Nanobody design against a Methylobacterium DUF6894 protein

A tyrosine on one strand of the target lies against two phenylalanines of the starting nanobody, with a helix and several acidic side chains nearby. The target is a DUF6894 domain-containing protein from Methylobacterium.

Target sequence: MPRYYFHYQDHVTSLDEDGLELADQHAARVQAVVAAAEMLKDLGGTFWDSPNWRFWVTDESGAEVCALRIAPG

Starting nanobody: QVQLVESGGGLVQAGGSLRLSCAASGFTLSRSVARWYRQAPGKEREWVAAIKVGSGSTYYADSVKGRFTISRDNAKNTVYLQMNSLKPEDTAVYYCNVFRFRVGSPSGNYWGQGTQVTVSA

Co-folded model of the target and the binder:
Amino acid sequence: MPRYYFHYQDHVTSLDEDGLELADQHAARVQAVVAAAEMLKDLGGTFWDSPNWRFWVTDESGAEVCALRIAPG
Amino acid sequence: QVQLVESGGGLVQAGGSLRLSCAASGFTLSRSVARWYRQAPGKEREWVAAIKVGSGSTYYADSVKGRFTISRDNAKNTVYLQMNSLKPEDTAVYYCNVFRFRVGSPSGNYWGQGTQVTVSA
């Protein structure tokens, strides 16, 4: 199964060095939405302490599969 | 049982220095990003500095660059903020935060109680 890497950023870029094996790019996009929601849940009020959050997924070649930007309105 | 405990705050004259400590217990900091925030009375909390505890890479808000230095001691499971050339506008409660998220792994968002820094003119 291909491996996908789930990265995020506020003032600091946090790269995923472990990744997760998923069936294909579609599965990775679905997992990206789930993972972003879990990140927001765990951030809670800390979300408001940064200007914006970027969440993105790469494949084993480093190519970007998808990205999300999440920011205070 | 996870805790972050800040210490080292106090009263200092402008131009002075303080060193804040953030000691972690119940988990190991080495794969975390540790952050310092501050909040002055009547103001929103603002980000000050961050360190990737593993690699030692550091990041600073523009307002503190050149005056503040974030560091870590992995053997003591502790992060530090060295504050030099302090100004009255640095007066705030300083908070240590560790946010740790990775897909497929347990996550955490931990805050200390804060330590008061007061800089007199």

All structures and binding outcomes here are computed predictions, with no experiment behind them. Numbering is sequential along each chain and follows no antibody scheme.

At the start, the binder's CDR3 loop lays Phe99 and Phe101 over target Tyr8 and Met39, and Val103 against target Phe6. Binder Arg35, Arg45 and Arg102 form salt bridges with target Asp10, Asp49 and Asp18, respectively. Each trial modifies the best design so far, called the reference.

Trial 1. For leucine 29 to serine with lysine 52 to glutamate, the predicted binding outcome against the starting reference is a gain. Position 29, in CDR1, makes no lasting contact either way. In CDR2, Glu52 still touches target Val12 but lacks the lysine's hydrogen bond to the Thr13 backbone. Binder Arg31 gains hydrogen bonds to target Phe6 and Ser14, perhaps outweighing contacts lost by binder Phe99 and Phe101. Neither change can be credited alone, and both carry forward.

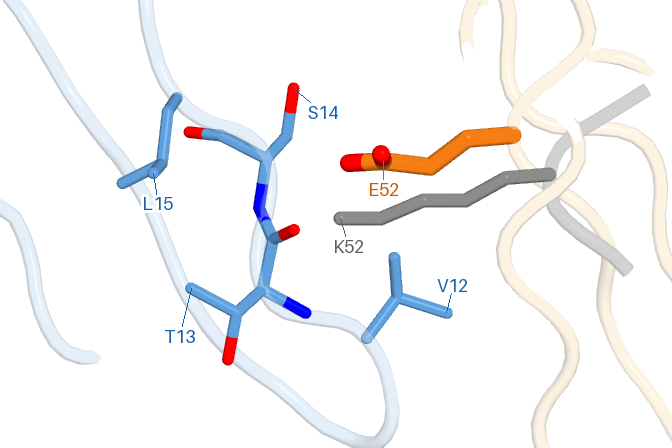
Lysine 52 (gray) to glutamate (orange), with target Val12, Thr13, Ser14 and Leu15 in blue. Each close-up shows one of several predicted models, with close polar atoms joined by dashes; the text follows the consensus of the predictions, so the two can differ.

Trial 2. Against the reference, the serine 107 to proline variant loses on predicted affinity. This CDR3 serine hydrogen-bonds to target Asp42 through both side chain and backbone. Proline touches target Glu38 and Asp42 but has neither a hydroxyl nor a backbone NH to offer, which probably explains the loss. Ser107 stays.

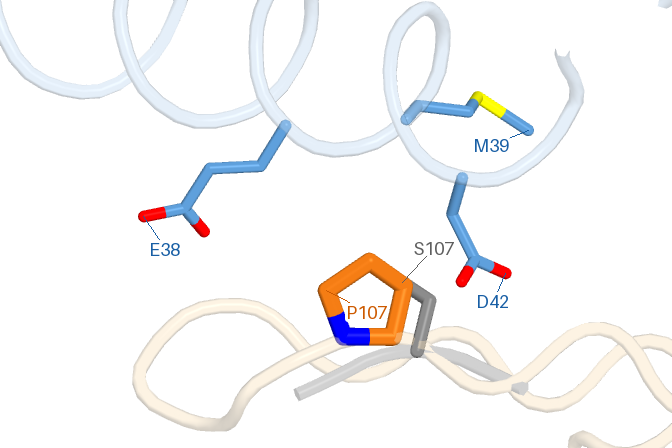
Serine 107 to proline, beside target Glu38, Met39 and Asp42.

Trial 3. Tyrosine 59 to histidine with valine 103 to isoleucine likely ties with the reference on predicted binding. The CDR2 ring at 59 moves from target Val12 to His11, while the longer side chain at 103 keeps target Phe6 and trades Gln31 for Leu20. The contacts appear rearranged for no net benefit, and neither change is kept.

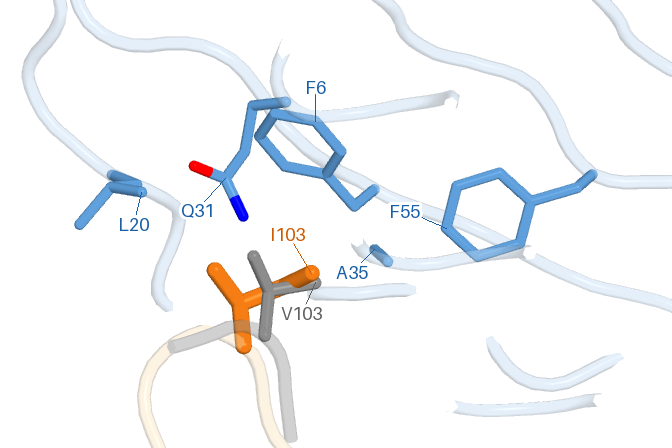
Valine 103 to isoleucine, among target Phe6, Leu20, Gln31, Ala35 and Phe55.

Trial 4. For alanine 50 to isoleucine, the computed binding outcome relative to the reference is a gain. This CDR2 alanine only grazes target Val12, whereas isoleucine rests against both His11 and Val12, plausibly filling a gap beside that loop. In the binder's framework, Tyr37 and Trp47 gain hydrogen bonds to target Asp49 as Arg45 loses its salt bridge there. Ile50 joins the reference.

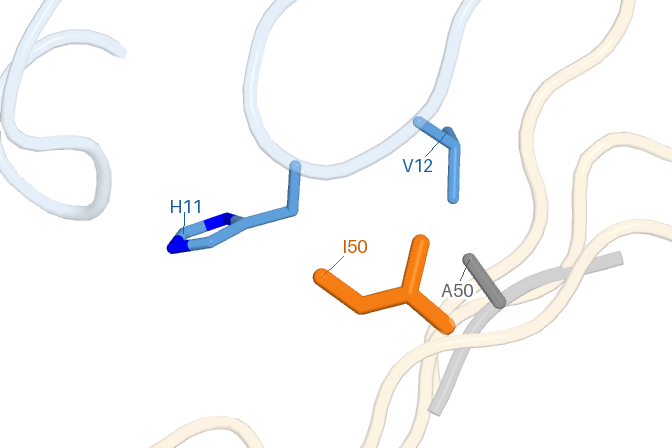
Alanine 50 to isoleucine, next to target His11 and Val12.

Trial 5. The variant with glutamate 52 to threonine and arginine 102 to asparagine loses heavily to the reference on predicted affinity. Thr52 keeps target Val12 but lets go of Ser14. Asn102, short and neutral, cannot replace the arginine's salt bridge to target Asp18 and finds no stable partner. The missing charge pair is a plausible cause, though the changes are not separated. Both are dropped.

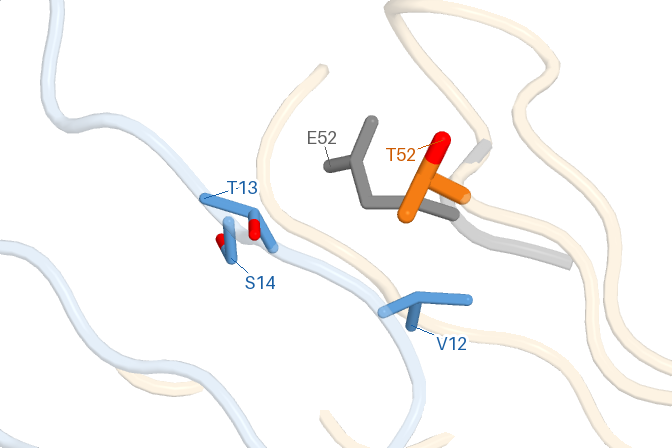
Glutamate 52 to threonine, with target Val12, Thr13 and Ser14.

Trial 6. Against the reference, tyrosine 59 to leucine likely loses on modelled binding. Binder Tyr59 now lies against target His11, and leucine does too, although binder Trp47 no longer rests on target Asp49. A flat ring may suit the histidine better than a branched chain, but the contacts explain little. Tyr59 stays.

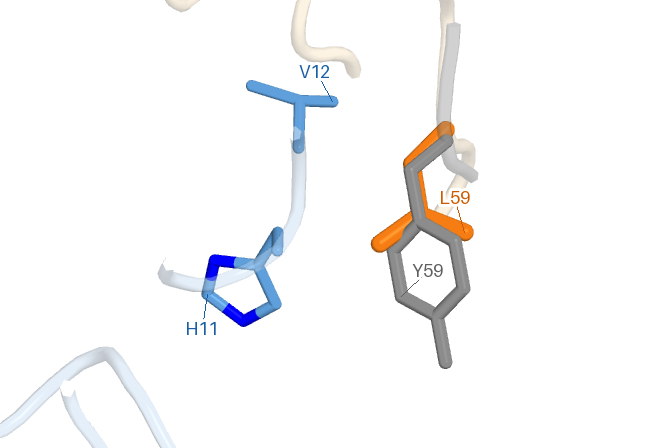
Tyrosine 59 to leucine, near target His11 and Val12.

Trial 7. For glycine 104 to threonine, the predicted binding outcome against the reference is a wash. Threonine gives this previously unengaged CDR3 position a contact with target Leu20, and binder Val103 and Ser107 gain backbone hydrogen bonds. Binder Arg102, however, loses its salt bridge to target Asp18. These effects may cancel, and Gly104 remains.

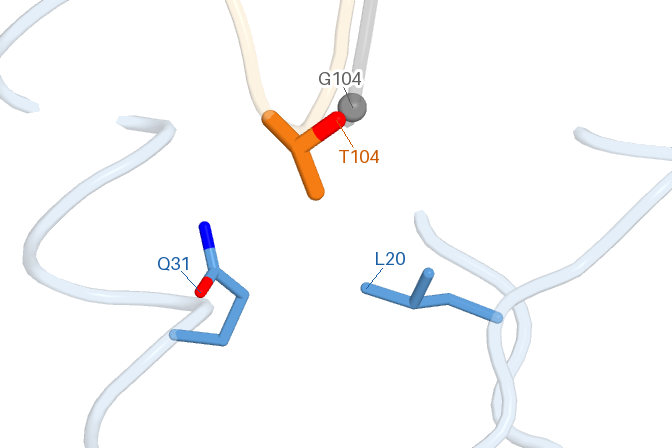
Glycine 104 to threonine, with target Leu20 and Gln31.

Trial 8. The variant with arginine 31 to asparagine and glutamate 52 to asparagine ties with the reference on computed affinity. In CDR1, Arg31 hydrogen-bonds to target Phe6 and Ser14, lies against Tyr8 and pairs with Asp16, while Asn31 merely brushes the surface. Asn52 adds hydrogen bonds to target Ser14 and the Thr13 backbone, which may compensate. The reference stands.

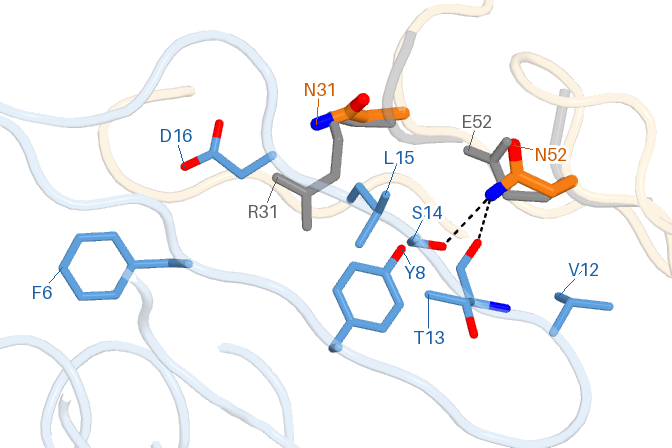
Arginine 31 and glutamate 52, each to asparagine, with target Phe6, Tyr8 and Val12 through Asp16.

Trial 9. Against the reference, isoleucine 50 to phenylalanine likely loses on predicted binding. The ring keeps target His11 but shifts from Val12 to Asp10. Binder Arg35 gives up its salt bridge with that aspartate and hydrogen-bonds to target Thr46. An aromatic ring seems too bulky for the space isoleucine fills, and Ile50 stays.

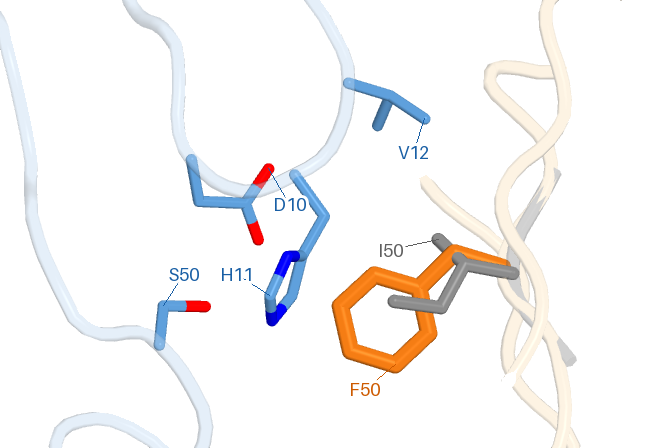
Isoleucine 50 to phenylalanine, beside target Asp10, His11 and Val12.

Trial 10. For tyrosine 59 to leucine with phenylalanine 99 to tryptophan, the modelled binding outcome against the reference is a large loss. Leu59 still touches target His11. Trp99 keeps the phenylalanine's partners and adds target Trp53 and a hydrogen bond to Asp42, but binder Phe101 loses target Met39 and binder Arg102 loses its salt bridge. Since Leu59 alone costs less, the larger ring probably adds harm by displacing its CDR3 neighbours. Neither change is kept.

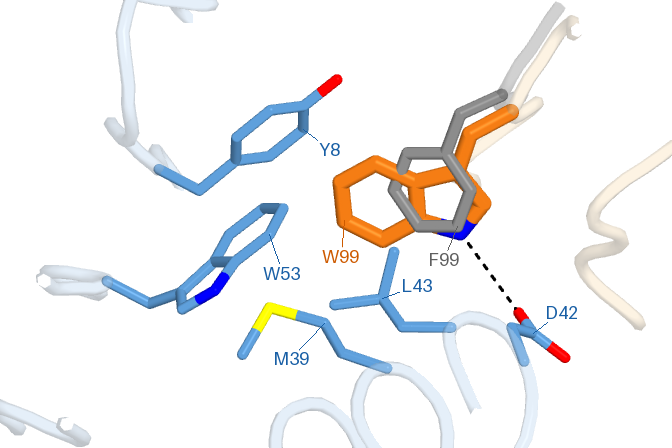
Phenylalanine 99 to tryptophan, among target Tyr8, Met39, Asp42, Leu43 and Trp53.

Trial 11. Against the reference, the tyrosine 59 to aspartate variant loses on expected affinity. Aspartate stays against target His11 and adds a hydrogen bond to it, but binder Val33 leaves target Tyr8 and binder Trp47 loses its bond to the target Asp49 backbone. As with leucine, the absence of a ring may be what matters. Tyr59 remains.

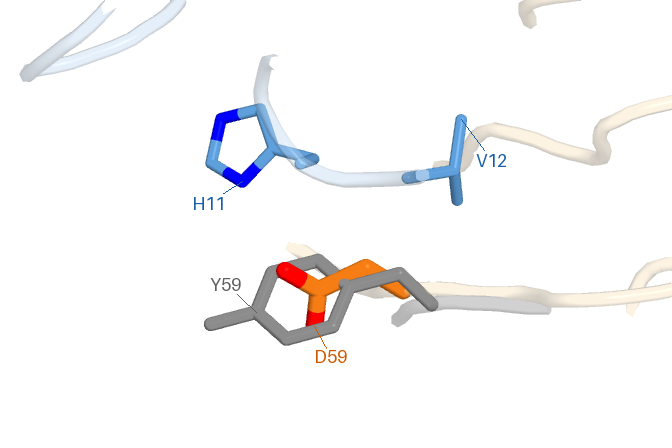
Tyrosine 59 to aspartate, near target His11 and Val12.

Trial 12. Isoleucine 50 to tyrosine with phenylalanine 99 to leucine likely loses to the reference on predicted binding, by a wide margin. Tyr50 keeps target His11 and Val12 and hydrogen-bonds to Asp10, which loses its salt bridge with binder Arg35. Leu99 touches target Leu43 and Trp53 but no longer reaches Tyr8, Met39 or Asp42. Crowding at one site and underfilling at the other may both contribute, and both changes are dropped.

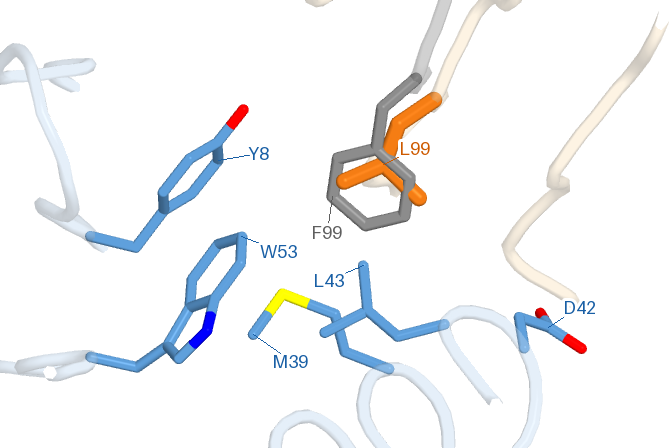
Phenylalanine 99 to leucine, among target Tyr8, Met39, Asp42, Leu43 and Trp53.

Trial 13. For glutamate 52 to tyrosine, the predicted binding outcome against the reference is a large loss. Glutamate sits against target Val12 and Ser14. The tyrosine variant cannot be placed reliably on the target, so its contacts offer no explanation. Glu52 stays.

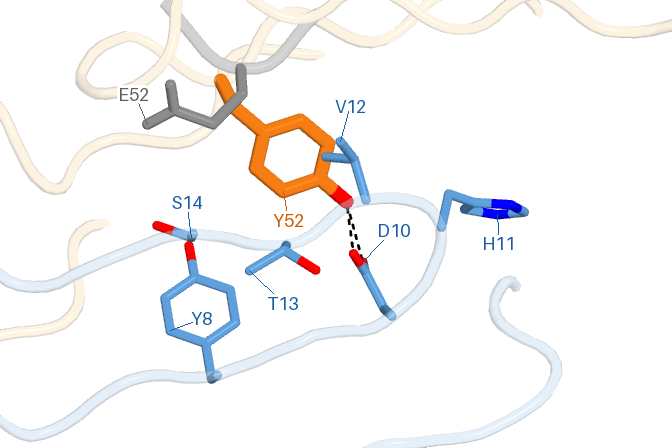
Glutamate 52 to tyrosine, with target Tyr8 and Asp10 through Ser14.

Trial 14. The variant with isoleucine 50 to phenylalanine and valine 103 to leucine loses heavily to the reference on computed affinity. Phe50 holds target His11 without Val12, and Leu103 holds target Phe6 without Gln31. Binder Arg102 and Ser107 also lose polar links to target Asp18 and Asp42. The loss exceeds that of Phe50 alone, suggesting that leucine unsettles CDR3. The reference is unchanged.

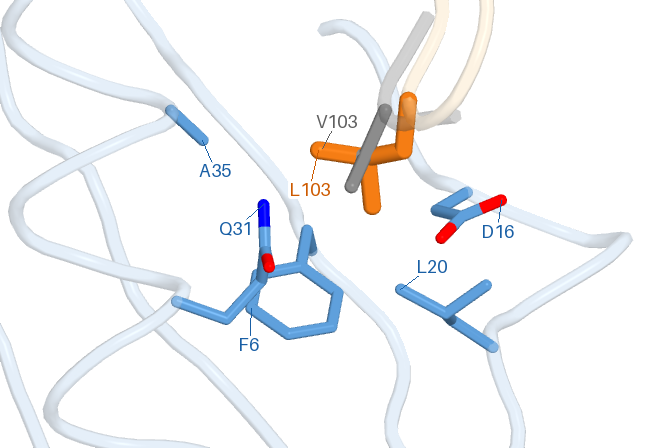
Valine 103 to leucine, with target Phe6, Asp16, Leu20, Gln31 and Ala35.

Trial 15. Against the reference, arginine 31 to lysine with valine 103 to threonine likely loses a great deal of modelled binding. Lysine keeps the charge but none of the arginine's contacts, perhaps because it lacks the broad guanidinium group. Thr103 stays on target Phe6 and hydrogen-bonds to Gln31 and Glu38, yet brings a hydroxyl to a largely nonpolar patch. Either change could be responsible, and neither is kept.

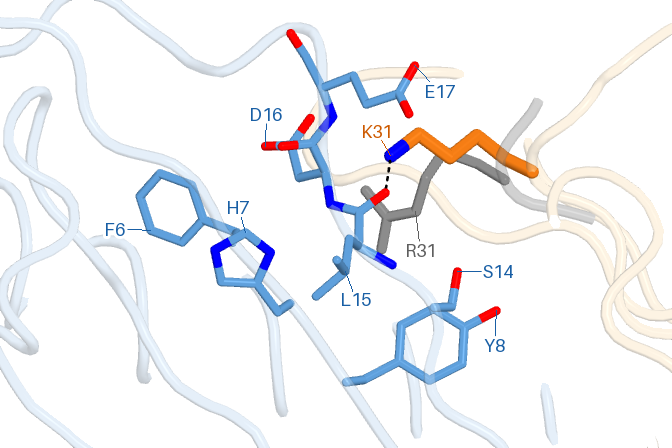
Arginine 31 to lysine, near target Phe6, Tyr8, Ser14 and Asp16.

Trial 16. For phenylalanine 101 to histidine with valine 103 to leucine, the predicted binding outcome against the reference is a loss. Phe101 nestles among target Tyr8, Ala35, Met39 and Phe55. Histidine leaves both aromatic partners and hydrogen-bonds to target Asp42 and the Ala35 backbone, while Leu103 trades target Gln31 for Ala35. The new bonds may not repay the lost hydrophobic burial, though neither change is isolated. Both are dropped.

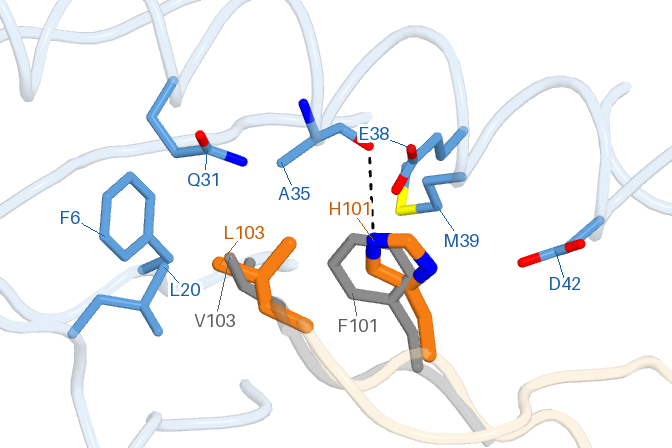
Phenylalanine 101 to histidine and valine 103 to leucine, with target Phe6, Gln31, Ala35, Met39 and Asp42.

Trial 17. Against the reference, the arginine 35 to alanine variant loses on predicted affinity. Shortening this CDR1 side chain removes its salt bridge to target Asp10, and no other contact changes. That is fairly direct evidence that the charge pair contributes in the model. Arg35 stays.

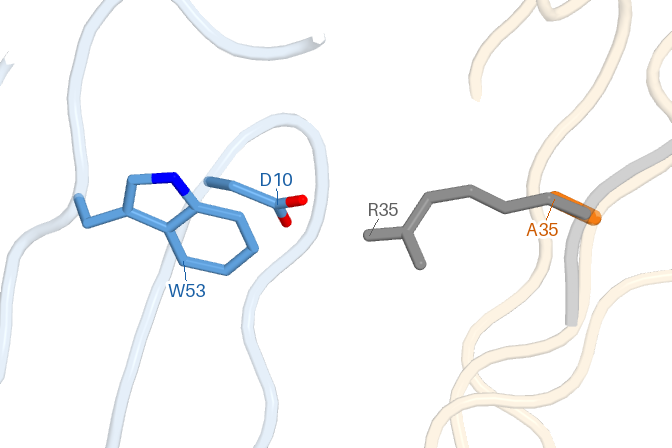
Arginine 35 to alanine, with target Asp10 and Trp53.

Trial 18. Asparagine 109 to phenylalanine likely falls far below the reference on computed binding. This CDR3 asparagine hydrogen-bonds to target Thr46 and the backbone of Asp42 and Leu43. The ring covers the same residues without those bonds, and binder Phe99 loses touch with target Asp42 and Leu43. The spot appears to need a compact polar group, and Asn109 remains.

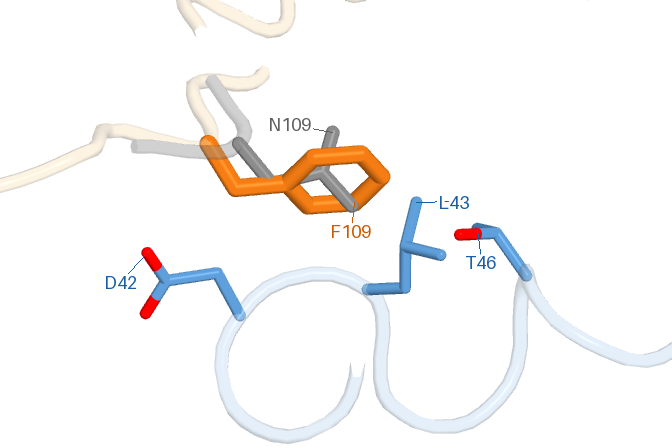
Asparagine 109 to phenylalanine, beside target Asp42, Leu43 and Thr46.

Trial 19. For asparagine 109 to arginine, the predicted binding outcome against the reference is a large loss. Arginine preserves the hydrogen bonds to the target backbone at Asp42 and Leu43 but only leans against Thr46. Backbone bonding alone therefore seems insufficient, and asparagine's small size or its bond to target Thr46 probably matters too. The reference stands.

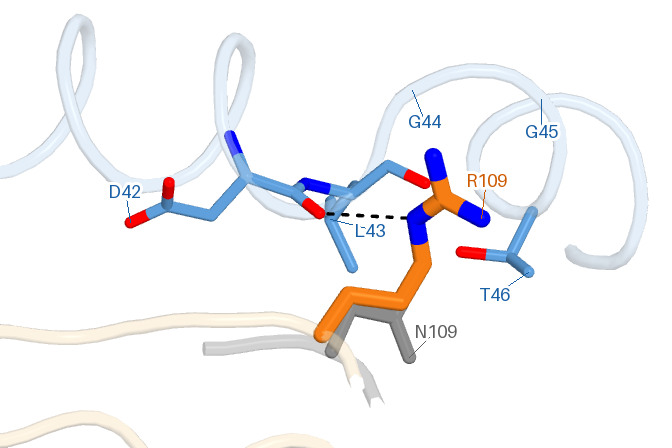
Asparagine 109 to arginine, along target Asp42 through Thr46.

The best design overall is the one from trial 4, carrying leucine 29 to serine, alanine 50 to isoleucine and lysine 52 to glutamate. Its predicted binding is far better than the starting nanobody's, with moderate confidence in the modelled interface.

Final nanobody: QVQLVESGGGLVQAGGSLRLSCAASGFTSSRSVARWYRQAPGKEREWVAIIEVGSGSTYYADSVKGRFTISRDNAKNTVYLQMNSLKPEDTAVYYCNVFRFRVGSPSGNYWGQGTQVTVSA

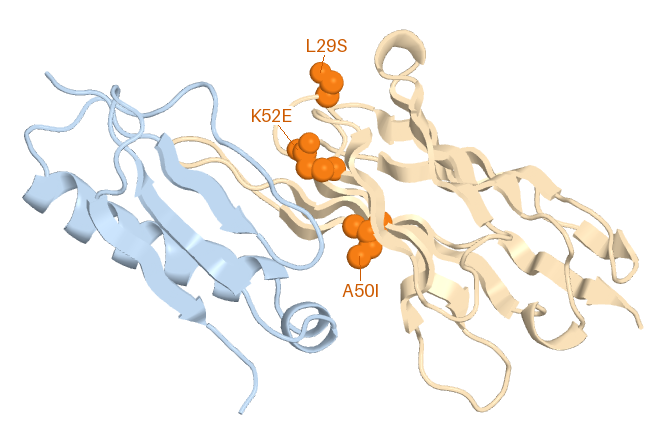
The final complex, with the target pale blue, the binder pale orange and the side chains that differ from the start as orange spheres.

The predictions favor a binder that covers target Tyr8 and the neighbouring helix with phenylalanines at 99 and 101, and meets target Phe6 with valine, or perhaps isoleucine, at 103. The evidence at these positions comes from paired changes. Single changes support a medium-sized aliphatic side chain at 50, with isoleucine against target His11 and Val12, and a ring at 59 beside the same loop.

Around this core, the predictions favor well-fitted polar groups. Binder Arg35 pairs with target Asp10, binder Ser107 bonds to target Asp42, and binder Asn109 reaches target Thr46 and the nearby backbone. Binder Arg102 opposite target Asp18 looks useful, though a tie is possible without that bridge. At binder positions 31 and 52, arginine with glutamate does about as well as two asparagines.

The changes to avoid in the binder, on these predictions, are aromatic rings at 50 and 52, proline at 107, large side chains at 109 and removal of the arginine at 35. Resizing the side chain at 99, making 101 polar, or placing leucine or threonine at 103 also looks unfavorable. An added hydrogen bond is no assurance of better predicted binding when existing hydrophobic contacts or salt bridges are given up for it.